The target is a transcriptional regulator of the Spx/MgsR family from Limosilactobacillus, possibly a single domain of it.

Target sequence: MILLYISVNSSSCRKARLWFNDHHISFTEHNVTSEGISRKQLLRIMGKTVNGTSDILCTRSNAYKSLKIRVNNLSFNDFVSLICRIPELLKTPIILTNDSIQIGFNQDEIRSFIPHNIRAEEIMDLERKSVV

Starting nanobody, numbered sequentially along the chain: QVQLVESGGGLVQAGGSLRLSCAASGRTDDIFAMGWFRQAPGKEREFVAVVYWESGSTDYAHSVKGRFTISRDNAKNTVYLQMNSLKPEDTAVYYCAVISFGPDPSLEQYWGQGTQVTVSS

Here is the predicted structure of the unmutated complex.
């Protein structure tokens, strides 16, 4: 199952949603703007990242630019609390499965979410076009 | 709105100790951190110490590490600053600050009126 964490007014989130729909890949959306994000959900996300806080922090957001504190000095627990209370600090989209995560929209990397049987069909279509 | 009431300032000889306290009242259910800043005459306000409310984690300015200790009582919404081995350079007005989550998803900062600490040589 694919979980797609999104925020409102994000072109990257629209691109990700359109990409999954165009490839007929099922996903469940979670809108962090309207629903927030729980501590448990955020811990699952961060546990799959390479660099933890820096991978998920949206430094270009107005929420980040308006912070009155230095995020670098926060303990892990304090950082998690901050994101849960100010979800606009979270980089979106986040594409999550049991085994993998992608943060942001990348057209090449997103193909890793194509189920095995669908990727086989795409290869077979390319081979059919090549034979003639 | 958060109101802050500081106490514990005064005059002390070099090498002495003081304990400051600051109680928060009003909208106190969303405190992220509380801490202390100070301002000496002719200088800018500078960071002294902070405690993060949920975790209890602390941080200190380099100039006060090992001499000052910040602590909290979450039930009373109160922060304390134990100041030991005081030096004349510690003379300043000490301000309590609270950083809390606002109704917009943002951080808001509130200041106390300050308490004078004077360290004589």
């Amino acid at each position: 199952m694919i979980l797609l964490y999104i925020s409102v007014n994000s072109s990257s989130c629209r691109k990700a949603r359109l990409w999954f729909n165009d490839h007929h890949i099922s996903f469940t959306e979670h809108n962090v703007t309207s629903e927030g994000i729980s501590r448990k959900q955020l811990l699952r996300i961060m546990g799959k990242t390479v660099n933890g806080t820096s991978d998920i922090l949206c430094t270009r957001s107005n929420a980040y630019k308006s912070l009155k504190i230095r995020v670098n000095n926060l303990s892990f627990n304090d950082f998690v609390s901050l994101i849960c209370r100010i979800p606009e600090l979270l980089k979106t989209p986040i594409i999550l499965t049991n085994d993998s995560i992608q943060i942001g929209f990348n057209q090449d990397e997103i193909r890793s979410f194509i189920p095995h049987n669908i990727r086989a069909e795409e290869i077979m279509d390319l081979e059919r076009k090549s034979v003639v | 709105q958060v109101q802050l009431v500081e106490s514990g300032g005064g005059l002390v000889q070099a090498g002495g100790s003081l304990r400051l306290s600051c109680a928060a009242s009003g909208r106190t259910d969303d405190i992220f951190a509380m801490g202390w800043f100070r301002q000496a005459p002719g200088k800018e306000r500078e960071f002294v110490a902070v405690v993060y409310w949920e975790s209890g984690s602390t941080d200190y300015a380099h100039s006060v590490k090992g001499r000052f200790t910040i602590s909290r009582d979450n039930a009373k919404n109160t922060v304390y600053l134990q100041m030991n081995s005081l030096k004349p350079e510690d003379t300043a007005v000490y301000y309590c600050a609270v950083i809390s989550f606002g109704p917009d998803p943002s951080l808001e900062q509130y200041w106390g009126q300050g308490t004078q600490v004077t360290v004589s040589s």

Every structure and effect described here comes from computer prediction, and none has been measured.

We begin with F101→M + S106→V in the binder's CDR3. F101 rests against the target's L82, R85 and I86, while S106 only grazes I86. For this variant, the predicted strength of binding shrinks sharply. No reliable pose emerges, and with two substitutions at once we cannot blame either. The starting sequence remains our working design.

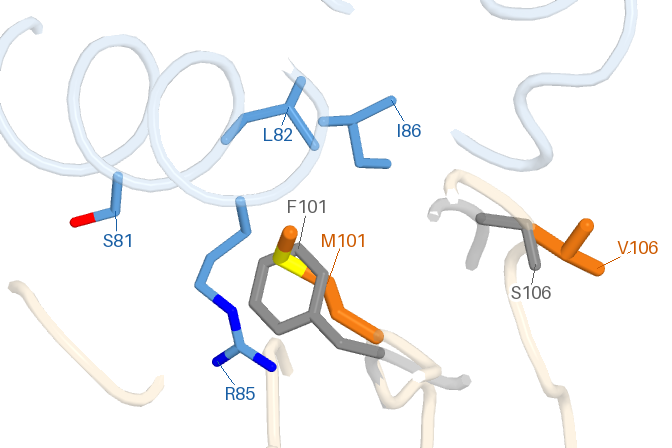
F101→M + S106→V is laid onto the earlier pose near S81, L82, R85 and I86, with old side chains gray, new ones orange and target residues blue. The close-ups each come from a single predicted structure, whose polar contacts are dashed; a bond that most other predictions lack is treated as absent in the text.

Now take F101→W, which changes only the ring lying on the target's L82, R85 and I86. Edited this way, the binder is expected to bind much less strongly. Again it cannot be placed with confidence. Tryptophan is aromatic too, but perhaps this patch demands the particular shape of phenylalanine. We keep F101.

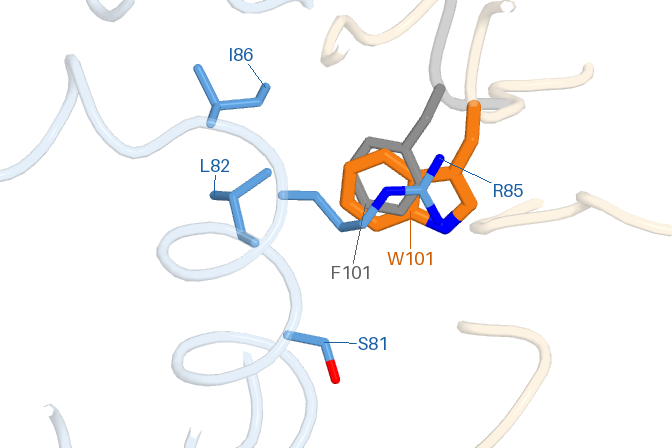
F101→W is shown with the target's S81, L82, R85 and I86.

S106→G removes the small side chain that brushes the target's I86. With it, the predicted affinity falls, and the pose becomes uncertain. So faint a contact hardly explains the loss, though glycine may make CDR3 floppier. S106 stays.

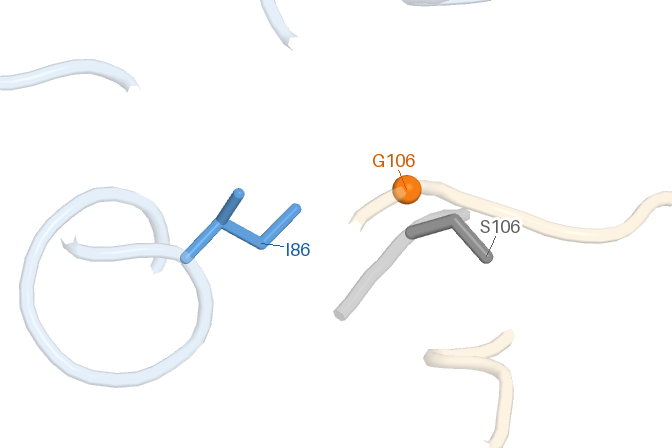
S106→G is shown beside the target's I86.

Next comes F101→Y + P105→V. The binder's F101 covers the target's L82, R85 and I86, and its neighbor P105 also leans on I86. This design is predicted to bind far more loosely, with no dependable pose. The added hydroxyl might fit poorly, or the loop might miss its rigid proline, but we cannot separate the two. Neither is kept.

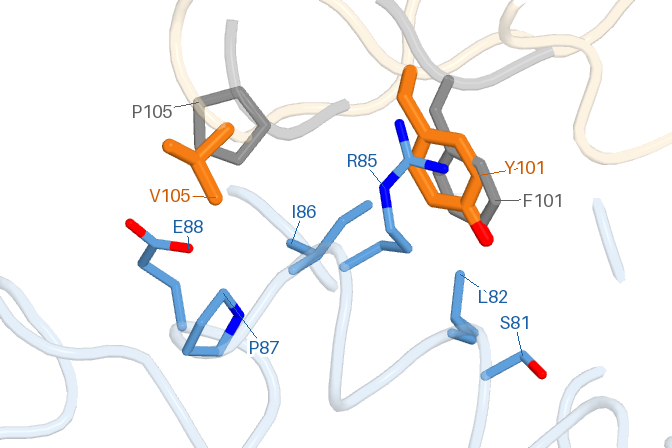
F101→Y + P105→V is shown with the target's S81, L82, R85, I86, P87 and E88.

We move to CDR2 for S55→N, where the serine hydrogen-bonds to the target's D78. Here the substitution greatly lowers predicted binding. Asparagine can donate hydrogen bonds as well, yet no trustworthy pose appears, which suggests that polarity alone is not enough at this spot. We set it aside.

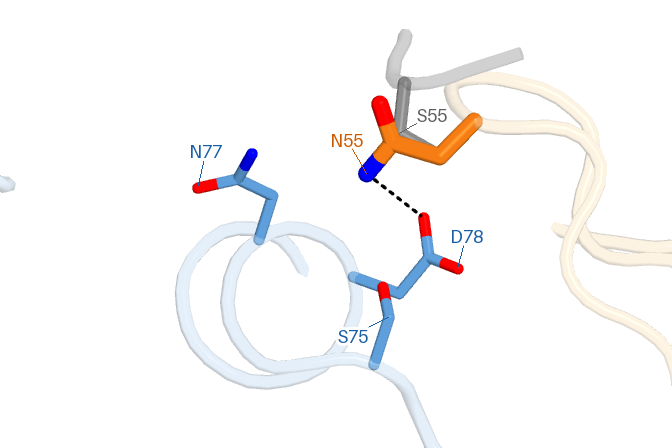
S55→N is shown with the target's S75, N77 and D78.

S55→F replaces that same partner of D78 with an aromatic ring. Should it be adopted, the target is expected to be held far more tightly. F55 lies against the target's N77, and the binder's S57 now supplies a hydrogen bond to D78. The likely benefit is a broad new contact gained without leaving the aspartate unpaired. This becomes the working design.

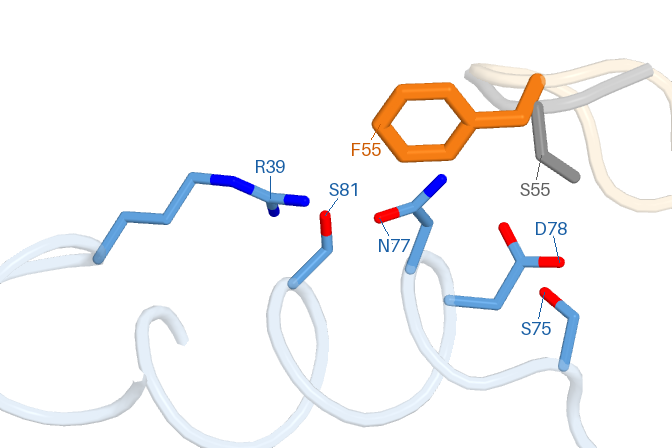
S55→F is shown with the target's R39, S75, N77, D78 and S81.

Consider F32→V + Y52→R. In CDR1, F32 sits against the target's I69, L74 and L82, and in CDR2, Y52 meets L74 and D78. For this variant, the computed strength of binding shrinks drastically, and no convincing pose is found. Removing two rings probably strips cover from the hydrophobic surface around L74, although we cannot apportion the loss. Both rings stay.

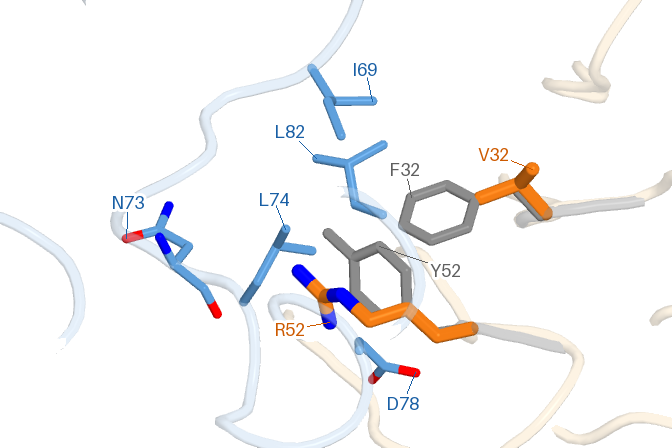
F32→V + Y52→R is laid onto the earlier pose near the target's I69, N73, L74, D78 and L82.

S57→R alters the serine now hydrogen-bonded to the target's D78. If we make this substitution, the binder is predicted to bind much less strongly. Yet R57 forms a salt bridge with D78, hydrogen-bonds to the backbone of N73 and lies against S75. These attractive-looking contacts do not account for the result. The working design is unchanged.

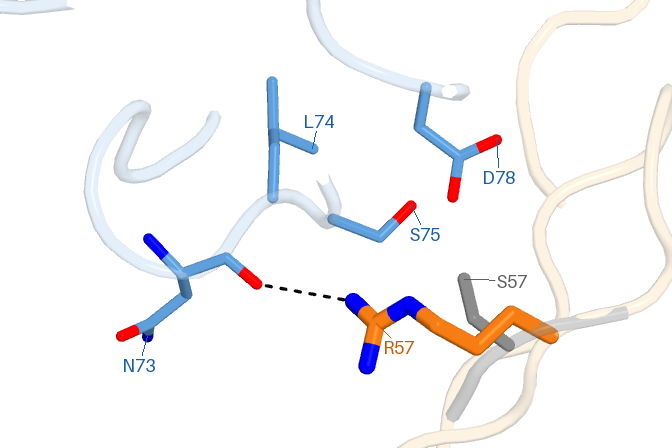
S57→R is shown with the target's N73, L74, S75 and D78.

D30→K reverses a CDR1 charge that forms a salt bridge with the target's R85. With it, the modelled affinity falls. K30 scarcely reaches R85, and the natural inference is that we have traded an attraction for two like charges. We retain D30.

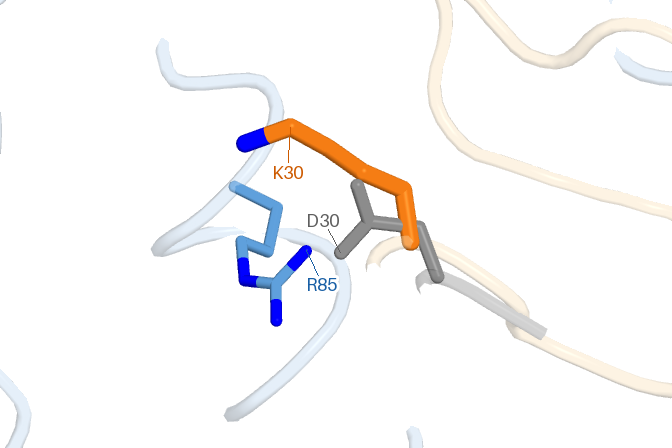
D30→K is shown beside the target's R85.

Back in CDR3, I99→H changes a residue resting on the target's I69. This design is predicted to bind more tightly. H99 still meets I69, and it adds both packing against K68 and a hydrogen bond to that residue's backbone, while the binder's L107 loses touch with I86. Histidine probably suits this loop because it offers a flat surface and a polar group together. H99 joins F55 in the working design.

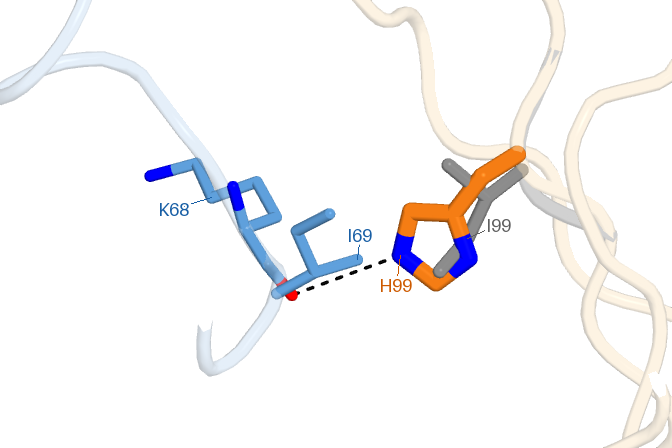
I99→H is shown with the target's K68 and I69.

P105→R replaces the proline that leans on the target's I86. Here the substitution keeps predicted binding about steady. R105 reaches out to form a salt bridge with E88 and a hydrogen bond to the backbone of T33. These may simply offset the proline's lost packing and stiffness. We continue with P105.

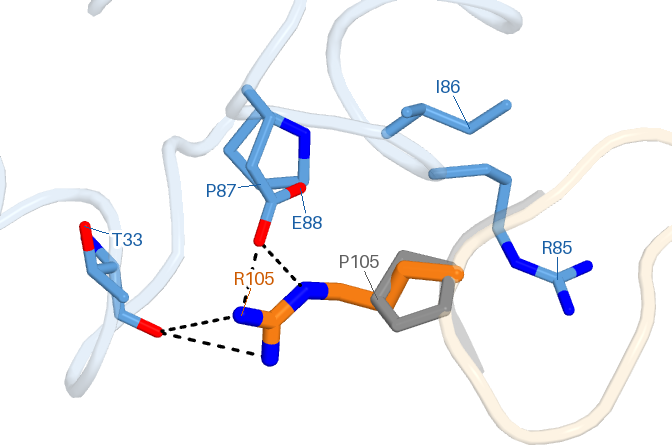
P105→R is shown with the target's T33, R85, I86, P87 and E88.

F55→Y + S57→T modifies both the ring on the target's N77 and the serine bonded to D78. Should the pair be adopted, the target is expected to be held about equally tightly. Y55 stays on N77 and gains a hydrogen bond to R39, while T57 maintains the bond to D78. Preserving the ring and the hydroxyl seems to preserve what matters, but the working design stays as it is.

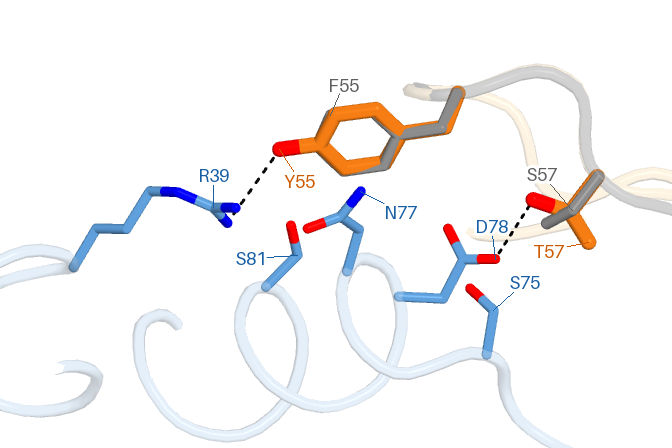
F55→Y + S57→T is shown with the target's R39, S75, N77, D78 and S81.

Now we combine S57→R + P105→R, replacing the serine bonded to the target's D78 and the proline against I86. For this variant, the predicted strength of binding grows. R57 hydrogen-bonds to the backbone of N73, this time without a salt bridge to D78. R105 again engages T33 and E88, and also rests on P87. Alone, P105→R was neutral, and S57→R was very unfavorable before H99 was present. The effects therefore seem to depend on context, and we cannot credit either arginine by itself. Both enter the working design.

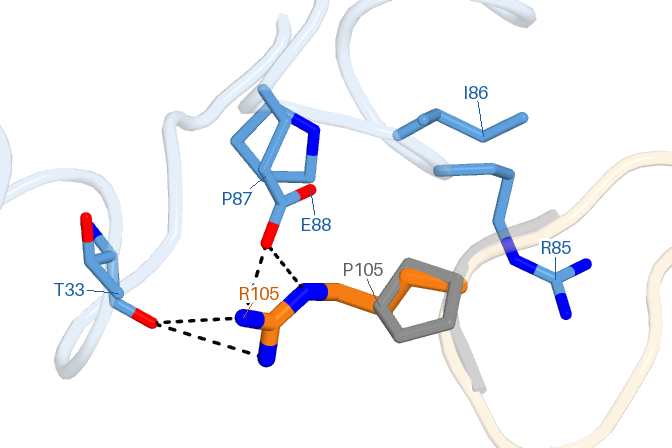
The P105→R substitution of this pair is shown with the target's T33, R85, I86, P87 and E88.

F101→L puts a branched side chain in place of the ring on the target's L82, R85 and I86. Edited this way, the binder is expected to bind far less strongly, and its placement is no longer reliable. Hydrophobicity alone apparently does not suffice. Every design that replaces F101 fares badly, consistent with a close fit for its ring, so we keep it.

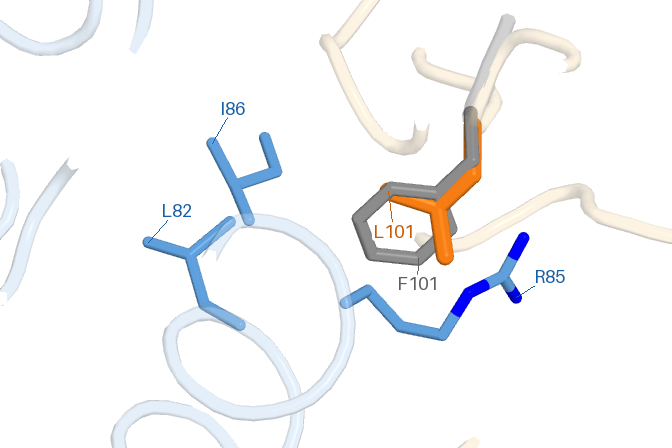
F101→L is laid onto the earlier pose near the target's L82, R85 and I86.

F55→M exchanges the ring on the target's N77 for a flexible chain. With it, the predicted affinity falls. M55 makes only glancing contact with N77, and although the binder's R57 gains a salt bridge to D78, that does not make up the difference. A flat aromatic face seems to matter here, so F55 stays.

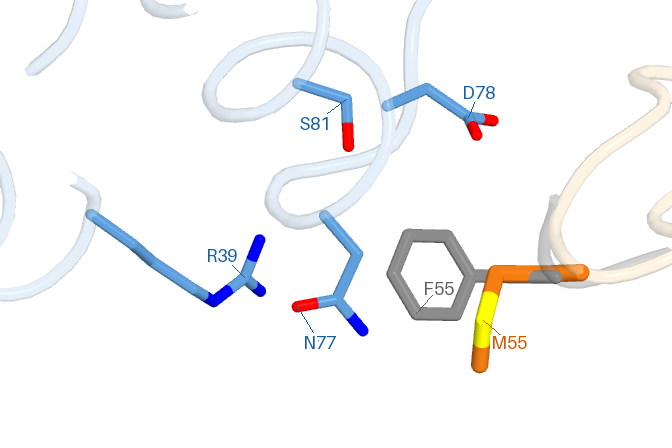
F55→M is shown with the target's R39, N77, D78 and S81.

The best design overall carries S55→F + S57→R + I99→H + P105→R. It has a confidently modelled interface and is predicted to bind far more strongly than the starting nanobody.

Final sequence: QVQLVESGGGLVQAGGSLRLSCAASGRTDDIFAMGWFRQAPGKEREFVAVVYWEFGRTDYAHSVKGRFTISRDNAKNTVYLQMNSLKPEDTAVYYCAVHSFGPDRSLEQYWGQGTQVTVSS

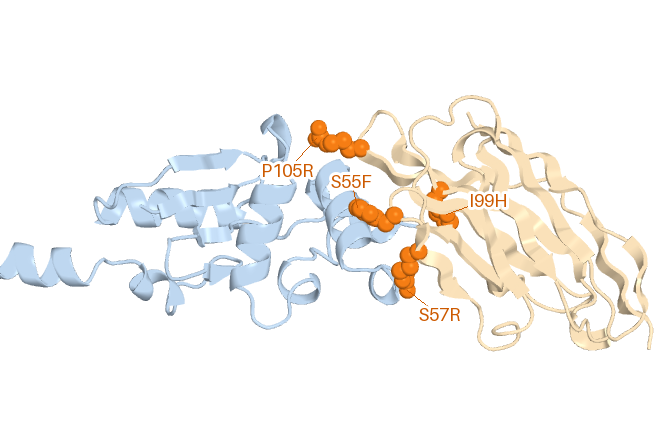
The whole final complex is shown with the target pale blue, the binder pale orange and the side chains that differ from the start as orange spheres.

So what does this target want? The predictions favor a binder that covers its hydrophobic surface with rings: F101 on the target's L82, R85 and I86, F32 on I69, L74, D78 and L82, and Y52 on L74 and D78, though the latter two were only changed together. The binder's L107 extends this cover to L67 and I69. Position 55 prefers an aromatic side chain against the target's N77, and position 99 a histidine that meets both I69 and the K68 backbone.

Around that core, the predictions favor the binder's acidic D30 facing R85, and arginines at 57 and 105 taken together, reaching the target's N73 backbone and its T33 backbone, P87 and E88, respectively. The binder's E54 hydrogen-bonds to S81 and its Q109 touches K68, but neither was varied. The changes to avoid are replacing F101, removing the rings at 32 and 52 together, and placing lysine at 30, glycine at 106, or asparagine or methionine at 55. An extra salt bridge, on its own, is no assurance of better predicted binding.